# An antibody Fv against a Pandoraea WGR domain-containing protein

The target is a WGR domain-containing protein from Pandoraea, possibly a single domain of it. Its site comprises a set of strands, the N-terminal loop and one side of a helix.

Target sequence: MKYTKYQDLHYHVSAVQRDNARWDAFYEILQPCDTGLKKVRTYQVQTAYGFESRHTALDDAERNARADIEEGIVRFH

Starting Fv: VH: QVQLVQSGAEVKKPGASVKVSCKAFGYTFLDDEIHWVRQAPGQGLEWVGWILDAFDVTRYAQKFQGRVTMTRDTSISTAYMELSRLRSDDTAVYYCARAGEDRDVIYFDYWGQGTMVTVSS VL: DIQMTQSPSSVSASVGDRVTIACQASQSVSSLLNWYQQRPGKAPQLLIYKASTLHSGVPSRFSGSGSGTDFTLTINSLQPEDFATYYCQQLDKLPYTFGGGTKLEIK

The two are predicted to dock like this:
Amino acid sequence: MKYTKYQDLHYHVSAVQRDNARWDAFYEILQPCDTGLKKVRTYQVQTAYGFESRHTALDDAERNARADIEEGIVRFH
Amino acid sequence: QVQLVQSGAEVKKPGASVKVSCKAFGYTFLDDEIHWVRQAPGQGLEWVGWILDAFDVTRYAQKFQGRVTMTRDTSISTAYMELSRLRSDDTAVYYCARAGEDRDVIYFDYWGQGTMVTVSS
Amino acid sequence: DIQMTQSPSSVSASVGDRVTIACQASQSVSSLLNWYQQRPGKAPQLLIYKASTLHSGVPSRFSGSGSGTDFTLTINSLQPEDFATYYCQQLDKLPYTFGGGTKLEIK
Repeated sequence: MKYTKYQDLHYHVSAVQRDNARWDAFYEILQPCDTGLKKVRTYQVQTAYGFESRHTALDDAERNARADIEEGIVRFH
Repeated sequence: QVQLVQSGAEVKKPGASVKVSCKAFGYTFLDDEIHWVRQAPGQGLEWVGWILDAFDVTRYAQKFQGRVTMTRDTSISTAYMELSRLRSDDTAVYYCARAGEDRDVIYFDYWGQGTMVTVSS
Repeated sequence: DIQMTQSPSSVSASVGDRVTIACQASQSVSSLLNWYQQRPGKAPQLLIYKASTLHSGVPSRFSGSGSGTDFTLTINSLQPEDFATYYCQQLDKLPYTFGGGTKLEIK
């Protein structure tokens, strides 16, 4: 699996299908360190009804990961 | 090069459990989506379930719910499938497979060599 | 569960022939259907994903088509190495069911 570089951090997105065929979305944010990359945030995107497709779930996770990086939320850890 | 190597063949009695391993080589095991598929002798393929490595999330086909557990150990790049309360119709080759990178569809681009599990009296 | 029905269950053909294998889903799976080849004693190998996209390294004599419920795999100019069993799989809705397989024997 490839990590996407964004600004000075990296992220990865994942999706999991529910029994009702809708999707949950997840992302993780990673920071460079001496041994490669370390996880600094792991998060399930909040959604009551789930996303309608794998593609939509992954797009939303990516938007959230990029927003967290842009806002500096992950840099305190 | 990417490779998935599975544990060796097992012979079990009805009521026992089996734990099959799937070790990844040639890539970083982080965030792998590992699926398990089985094939009874002379029969077709049957999806058993999957584990999303990064979040320890699992999904199982309903017929295996309550009997199957999928886990991983990232320190040794290994995924596991444990099937309990074995019966003769669990006799099959069990494959692990890695999902590829597509945003629309899951597909299995790399497969383990398979592990034969034989359940007999 | 979505039932995947493959036809024919087996076929014999000669080298150079064109072979078409069908896969029908019990409900729409849009284009979220994959094809695998399995040689005797070996693990399956991906041929086509998303109905019509050839996986890297797959010969161009293989092609896939269809959407919704009806899908086909076509092998143009059959080669000796193509004798195998072929499986479709839907990836639209859990559980991700396979077709029953089509065994291709080369005369």

Numbering runs sequentially along each chain, without an antibody numbering scheme. All structures and binding outcomes here are computed, and none is measured. Each trial is compared with the working design, the best variant up to that point.

## Heavy-chain CDR-H2 and CDR-H3

The likely effect of heavy-chain V57->I is that binding gets neither stronger nor weaker. Both side chains rest against V16 and F26 on the target's strands, so the extra carbon in CDR-H2 seems to add little. Valine stays.

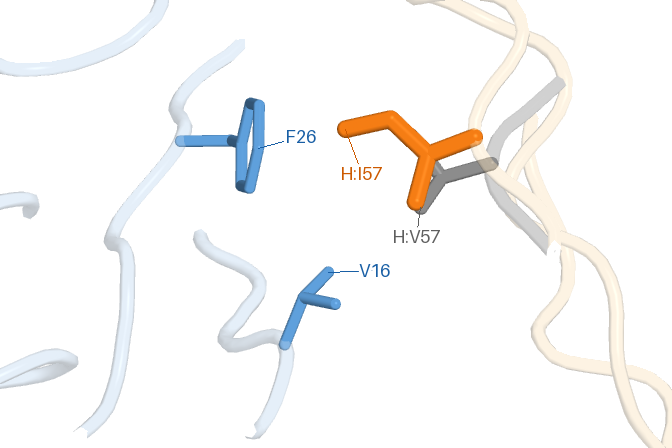
Heavy-chain V57->I, with the old side chain in gray, the new one in orange, and target V16 and F26 in blue. Throughout, dashed lines are the polar contacts of just the one model drawn; the text counts only contacts that most of the models share.

The heavy-chain V105->Q variant is predicted to be detrimental. This CDR-H3 position only grazes target R54 with either residue, so the contacts do not explain the loss. The mutation is dropped.

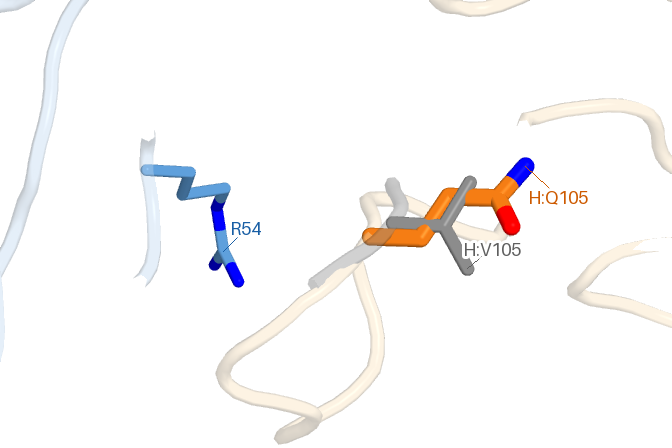
Heavy-chain V105->Q beside target R54.

As far as predicted binding goes, heavy-chain D53->T with V105->T is beneficial. Position 53, in CDR-H2, has no lasting target contact before or after, while T105 makes a backbone hydrogen bond to target R54. Heavy-chain D31 trades its hydrogen bond to target Y3 for bonds to H12 and S14, and the backbone of heavy-chain L30 bonds to target K39. Neither mutation can be credited alone, and both enter the working design.

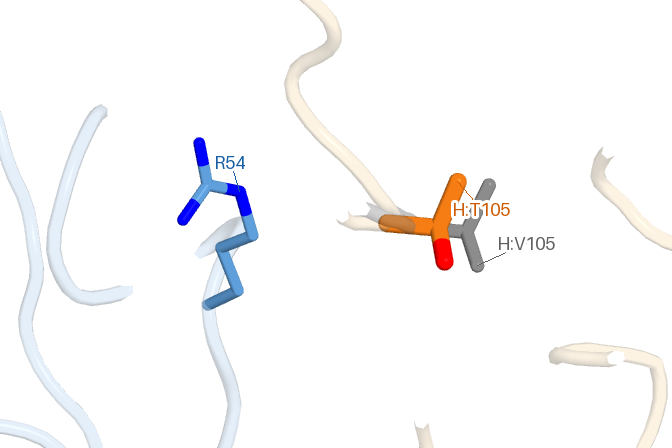
Heavy-chain V105->T beside target R54.

## CDR-H1, CDR-H3 and light-chain CDR-L3

The computed verdict on heavy-chain E33->W with light-chain Y96->V is greatly reduced binding. The pair removes the glutamate that forms a salt bridge with target R54 and the tyrosine that lies against and hydrogen-bonds to target Q17. The variant cannot be placed reliably on the target, so its contacts are unknown. Neither mutation is kept.

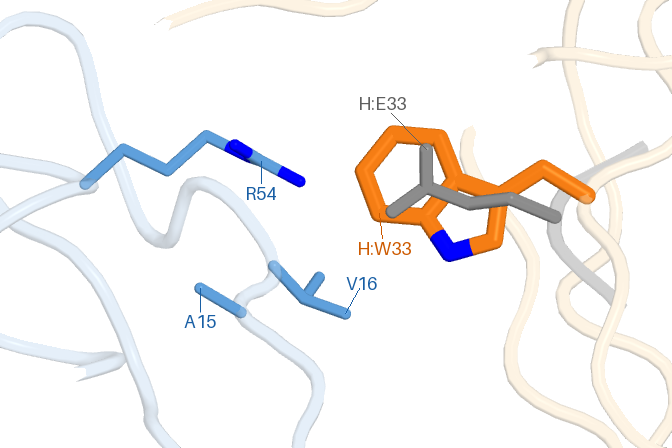
Heavy-chain E33->W with target A15, V16 and R54.

Heavy-chain F108->Y is expected to leave binding about where it is. Neither ring at this CDR-H3 position steadily touches the target, which suggests the added hydroxyl has no partner there. Phenylalanine stays.

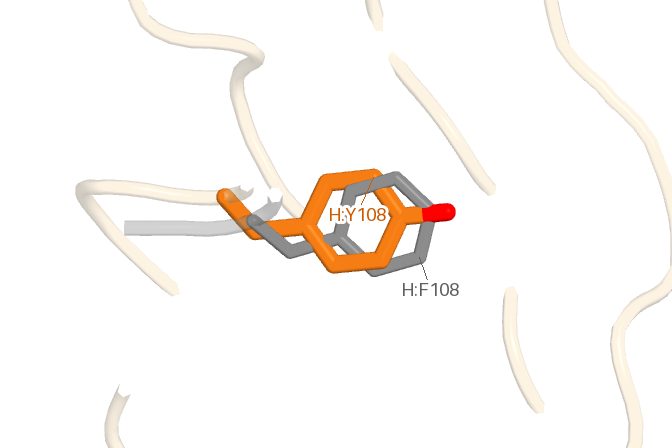
Heavy-chain F108->Y, with no target residue near enough to draw.

Combining heavy-chain E101->D with light-chain D92->Y is modelled as inconsequential. The shorter acid gives up a hydrogen bond to target H12 and leans on target K2. Light-chain position 92 bonds to target Q17 through its backbone, which tyrosine can do as well as aspartate. The working design is unchanged.

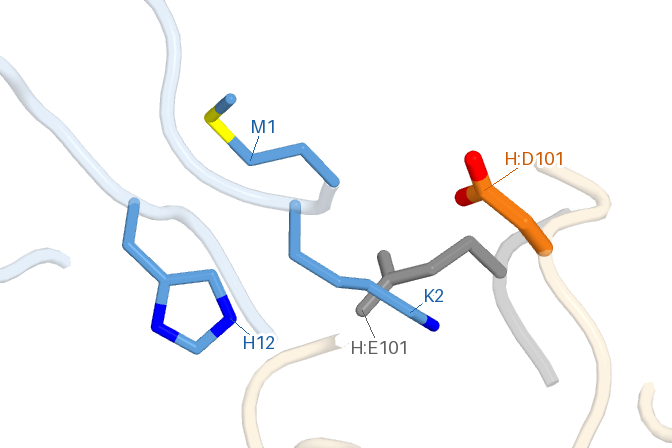
Heavy-chain E101->D with target M1, K2 and H12.

For predicted binding, heavy-chain R98->Y with light-chain L94->V is strongly detrimental. Heavy-chain position 98 remains peripheral, brushing target M1 before and K2 after. Light-chain V94 keeps the backbone hydrogen bond to target Q17 but lacks leucine's packing there, and light-chain Y96 loses its hold on Q17 too. A loosened grip on that glutamine is a plausible cause, though the trial does not separate the mutations. Both are dropped.

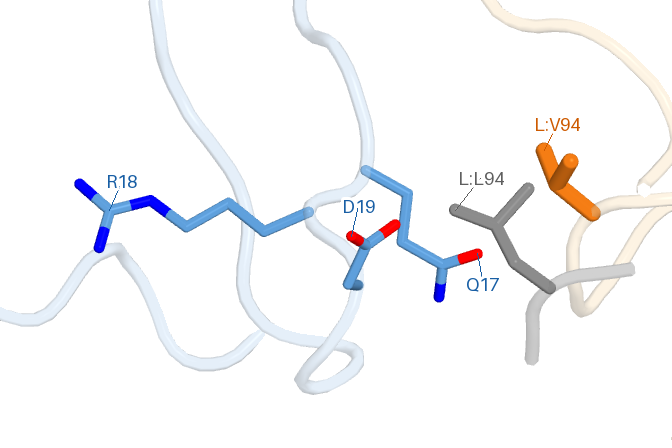
Light-chain L94->V with target Q17, R18 and D19.

The predicted verdict on heavy-chain E33->Y is much weaker binding. The salt bridge to target R54 gives way to a hydrogen bond with the backbone of target A15 and contact with V16. Nearby, heavy-chain L30 and D31 lose their bonds to target K39 and S14, respectively, suggesting that the bulky ring displaces CDR-H1. It is not carried forward.

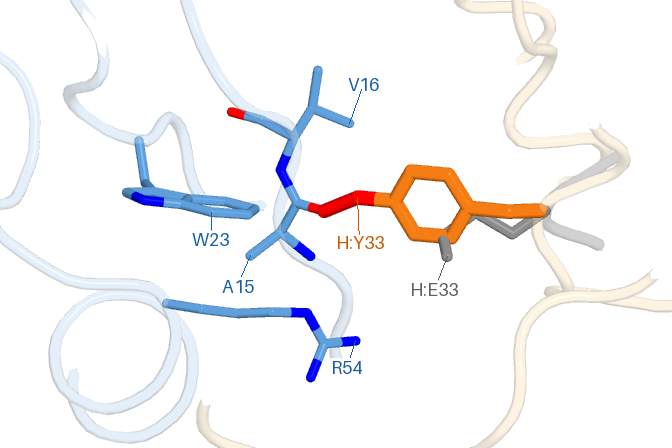
Heavy-chain E33->Y with target A15, V16, W23 and R54.

The expected effect of heavy-chain D32->Y is that binding gets stronger. Aspartate only skims target M1 and tyrosine has no persistent target contact, so the benefit is probably indirect, perhaps through the shape of CDR-H1. Heavy-chain D31 leaves target H12 and S14, gaining a backbone-to-backbone hydrogen bond with M1 and contact with Y3. Heavy-chain W50 also meets target Q17. The tyrosine joins the working design.

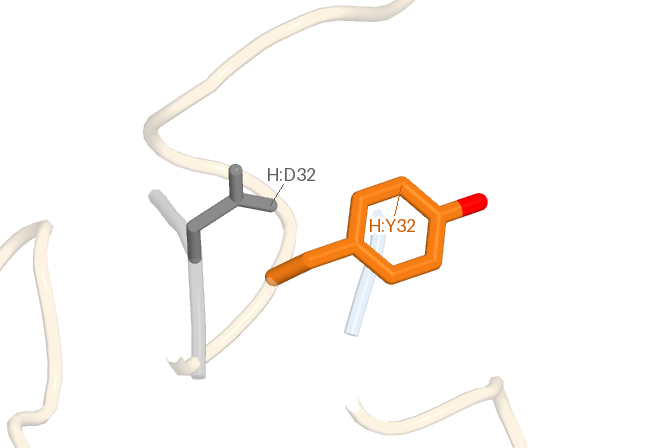
Heavy-chain D32->Y, with the old binder laid onto the new pose and no target residue near enough to draw.

The variant with light-chain L94->I and Y96->P is predicted to be highly detrimental. Both original residues touch and hydrogen-bond to target Q17, and no dependable model of the new complex emerges. Proline lacks tyrosine's aromatic ring and hydroxyl and may distort CDR-L3, but its share of the loss is unknown. Neither mutation is retained.

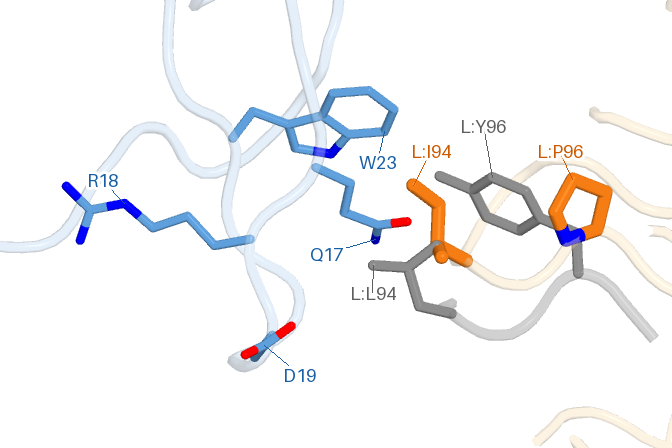
Light-chain L94->I and Y96->P with target Q17, R18, D19 and W23.

As far as modelled binding goes, heavy-chain E33->D is beneficial. Aspartate gives up the salt bridge to target R54 and only lightly touches S14 and A15, while heavy-chain I106 also loses contact with target R54. These contacts do not explain the gain. Since tyrosine loses the same bridge and fares far worse, small size may matter more here than that pairing. Aspartate enters the working design.

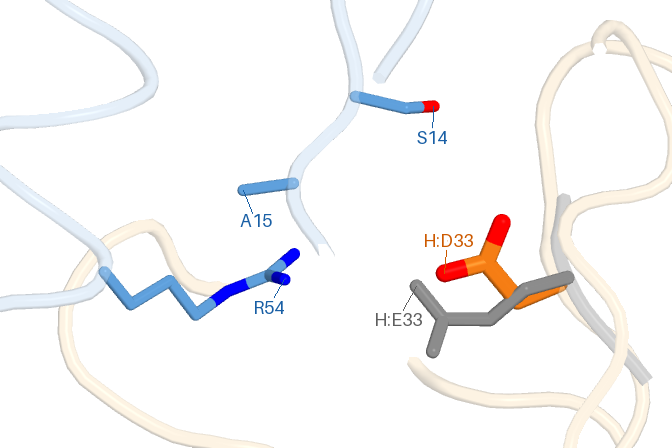
Heavy-chain E33->D with target S14, A15 and R54.

The computed verdict on heavy-chain D31->Y with light-chain D92->K is essentially unchanged binding. Tyrosine loses aspartate's hydrogen bond to the backbone of target Y3, but lies along M1, K2 and Y3 and keeps the backbone bond with M1. Lysine preserves the backbone bond to target Q17 despite the reversed charge. Reliance on the backbone may explain this tolerance. Neither mutation is adopted.

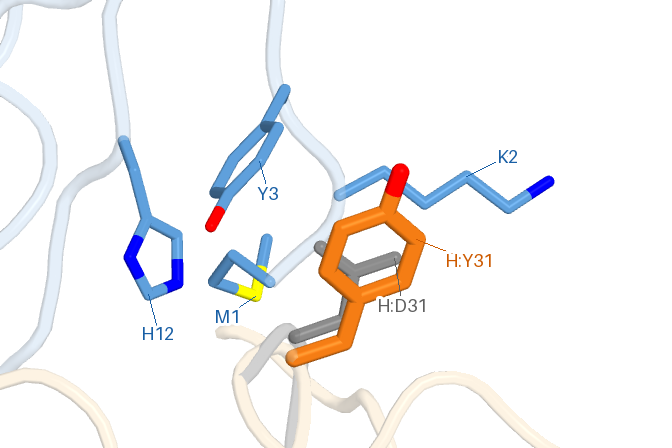
Heavy-chain D31->Y with target M1, K2, Y3 and H12.

## The target helix and the surroundings of target Q17

The likely effect of heavy-chain R103->S with light-chain Y96->I is that predicted binding gets far weaker. Arginine lies against target M1, H55 and L58 and forms salt bridges with D59 and E62, while tyrosine holds target Q17. Serine has no charge and isoleucine no hydroxyl to continue those roles, though the variant's placement is too uncertain to assign contacts. Both are discarded.

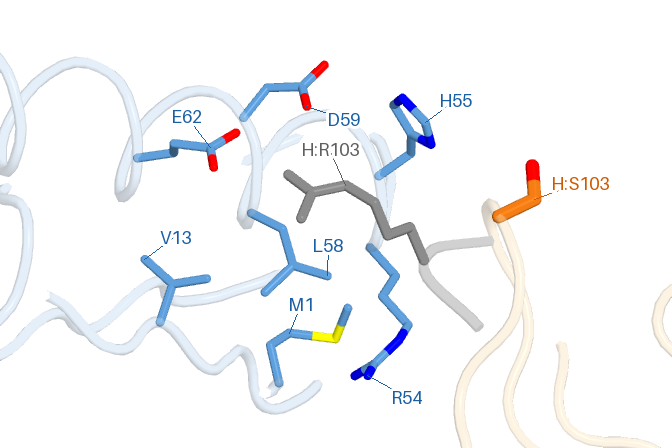
Heavy-chain R103->S, laid onto the earlier design's pose, with target M1, V13, R54, H55, L58, D59 and E62.

Light-chain Y96->Q is computed to be strongly detrimental. Glutamine still hydrogen-bonds to target Q17 but no longer packs against it, and some CDR-H1 contacts are lost as well. This single mutation suggests that a polar group is insufficient without the ring's broad surface. Tyrosine stays.

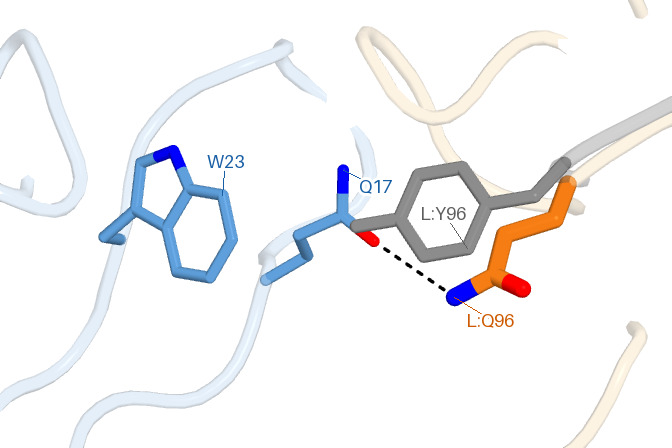
Light-chain Y96->Q with target Q17 and W23.

For binding to the target, heavy-chain R103->F is predicted to be detrimental. Phenylalanine still rests on target H55 and makes a backbone hydrogen bond to R54, but the salt bridges to D59 and E62 disappear, along with contact to M1 and L58. This acidic stretch of helix appears to prefer a long, positive side chain, and arginine remains.

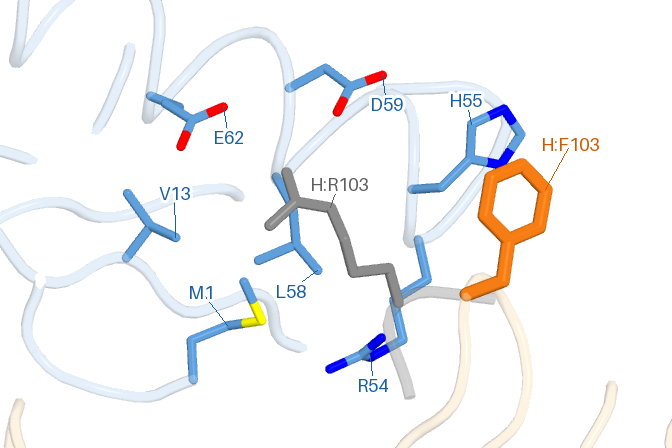
Heavy-chain R103->F with target M1, V13, R54, H55, L58, D59 and E62.

The modelled verdict on heavy-chain D104->Y is reduced binding. Aspartate hydrogen-bonds to target H55, whereas tyrosine merely lies against it. Ring contact seems a poor substitute for that polar pairing, although lost CDR-H1 contacts with target Y3 and H12 may contribute. Aspartate is retained.

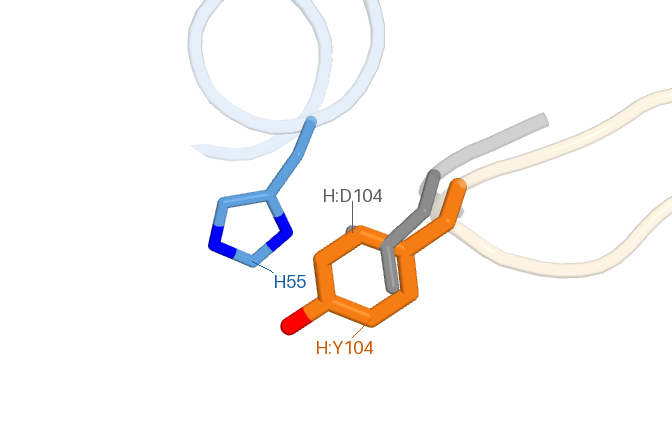
Heavy-chain D104->Y beside target H55.

Heavy-chain R59->N is expected to make binding weaker. Asparagine preserves the hydrogen bond from CDR-H2 to the backbone of target Q17, but loses the packing on V16 and the salt bridge with D24. Arginine's reach and charge probably both help, and it stays.

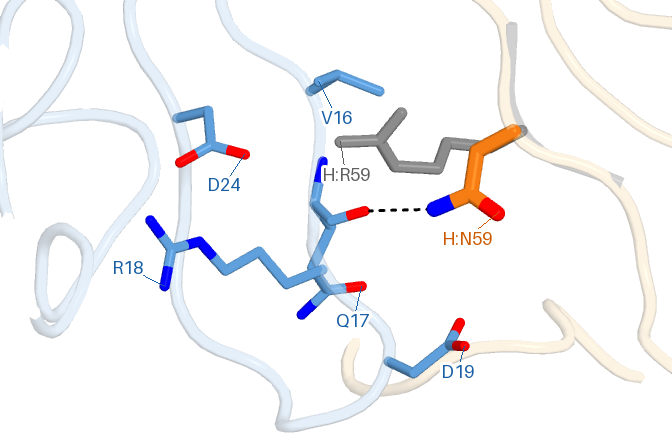
Heavy-chain R59->N with target V16, Q17, R18, D19 and D24.

## The whole interface

The best design overall carries heavy-chain D32->Y, E33->D, D53->T and V105->T. It is predicted to bind far better than the start, and its interface is modelled with confidence.

Final Fv: VH: QVQLVQSGAEVKKPGASVKVSCKAFGYTFLDYDIHWVRQAPGQGLEWVGWILTAFDVTRYAQKFQGRVTMTRDTSISTAYMELSRLRSDDTAVYYCARAGEDRDTIYFDYWGQGTMVTVSS VL: DIQMTQSPSSVSASVGDRVTIACQASQSVSSLLNWYQQRPGKAPQLLIYKASTLHSGVPSRFSGSGSGTDFTLTINSLQPEDFATYYCQQLDKLPYTFGGGTKLEIK

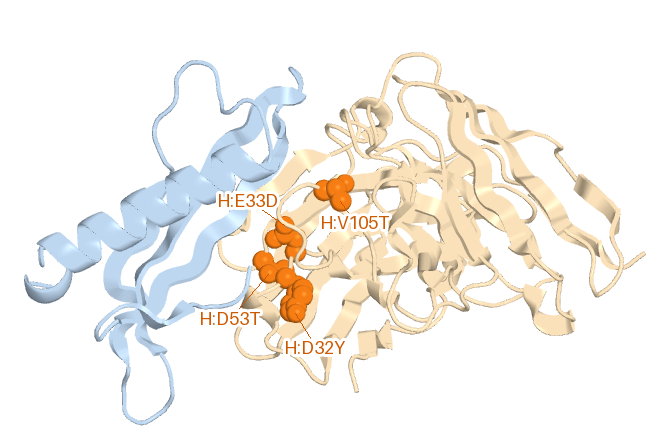
The final complex, with the target in pale blue, the binder in pale orange and side chains that differ from the start as orange spheres.

The predictions favor a binder that grips target Q17 while spanning the strands and helix. At Q17 they favor tyrosine at light-chain 96, with light-chain L94 alongside. Every variant replacing either fares far worse, though only position 96 is tested alone. On the strands, heavy-chain W50, L52, F55 and V57 provide hydrophobic cover around target V16 and F26, and heavy-chain R59 reaches target D24. The helix is best served by arginine at heavy-chain 103, facing target D59 and E62, and a hydrogen-bonding aspartate at heavy-chain 104, facing target H55.

Behind these contacts, the predictions favor heavy-chain tyrosine at 32, a short acid at 33, and threonines at 53 and 105 as a pair. Light-chain 92, which binds through its backbone, appears tolerant. The changes to avoid are a bulky ring at heavy-chain 33 or 104, glutamine at heavy-chain 105, loss of either salt-bridging arginine, and reduced packing around target Q17.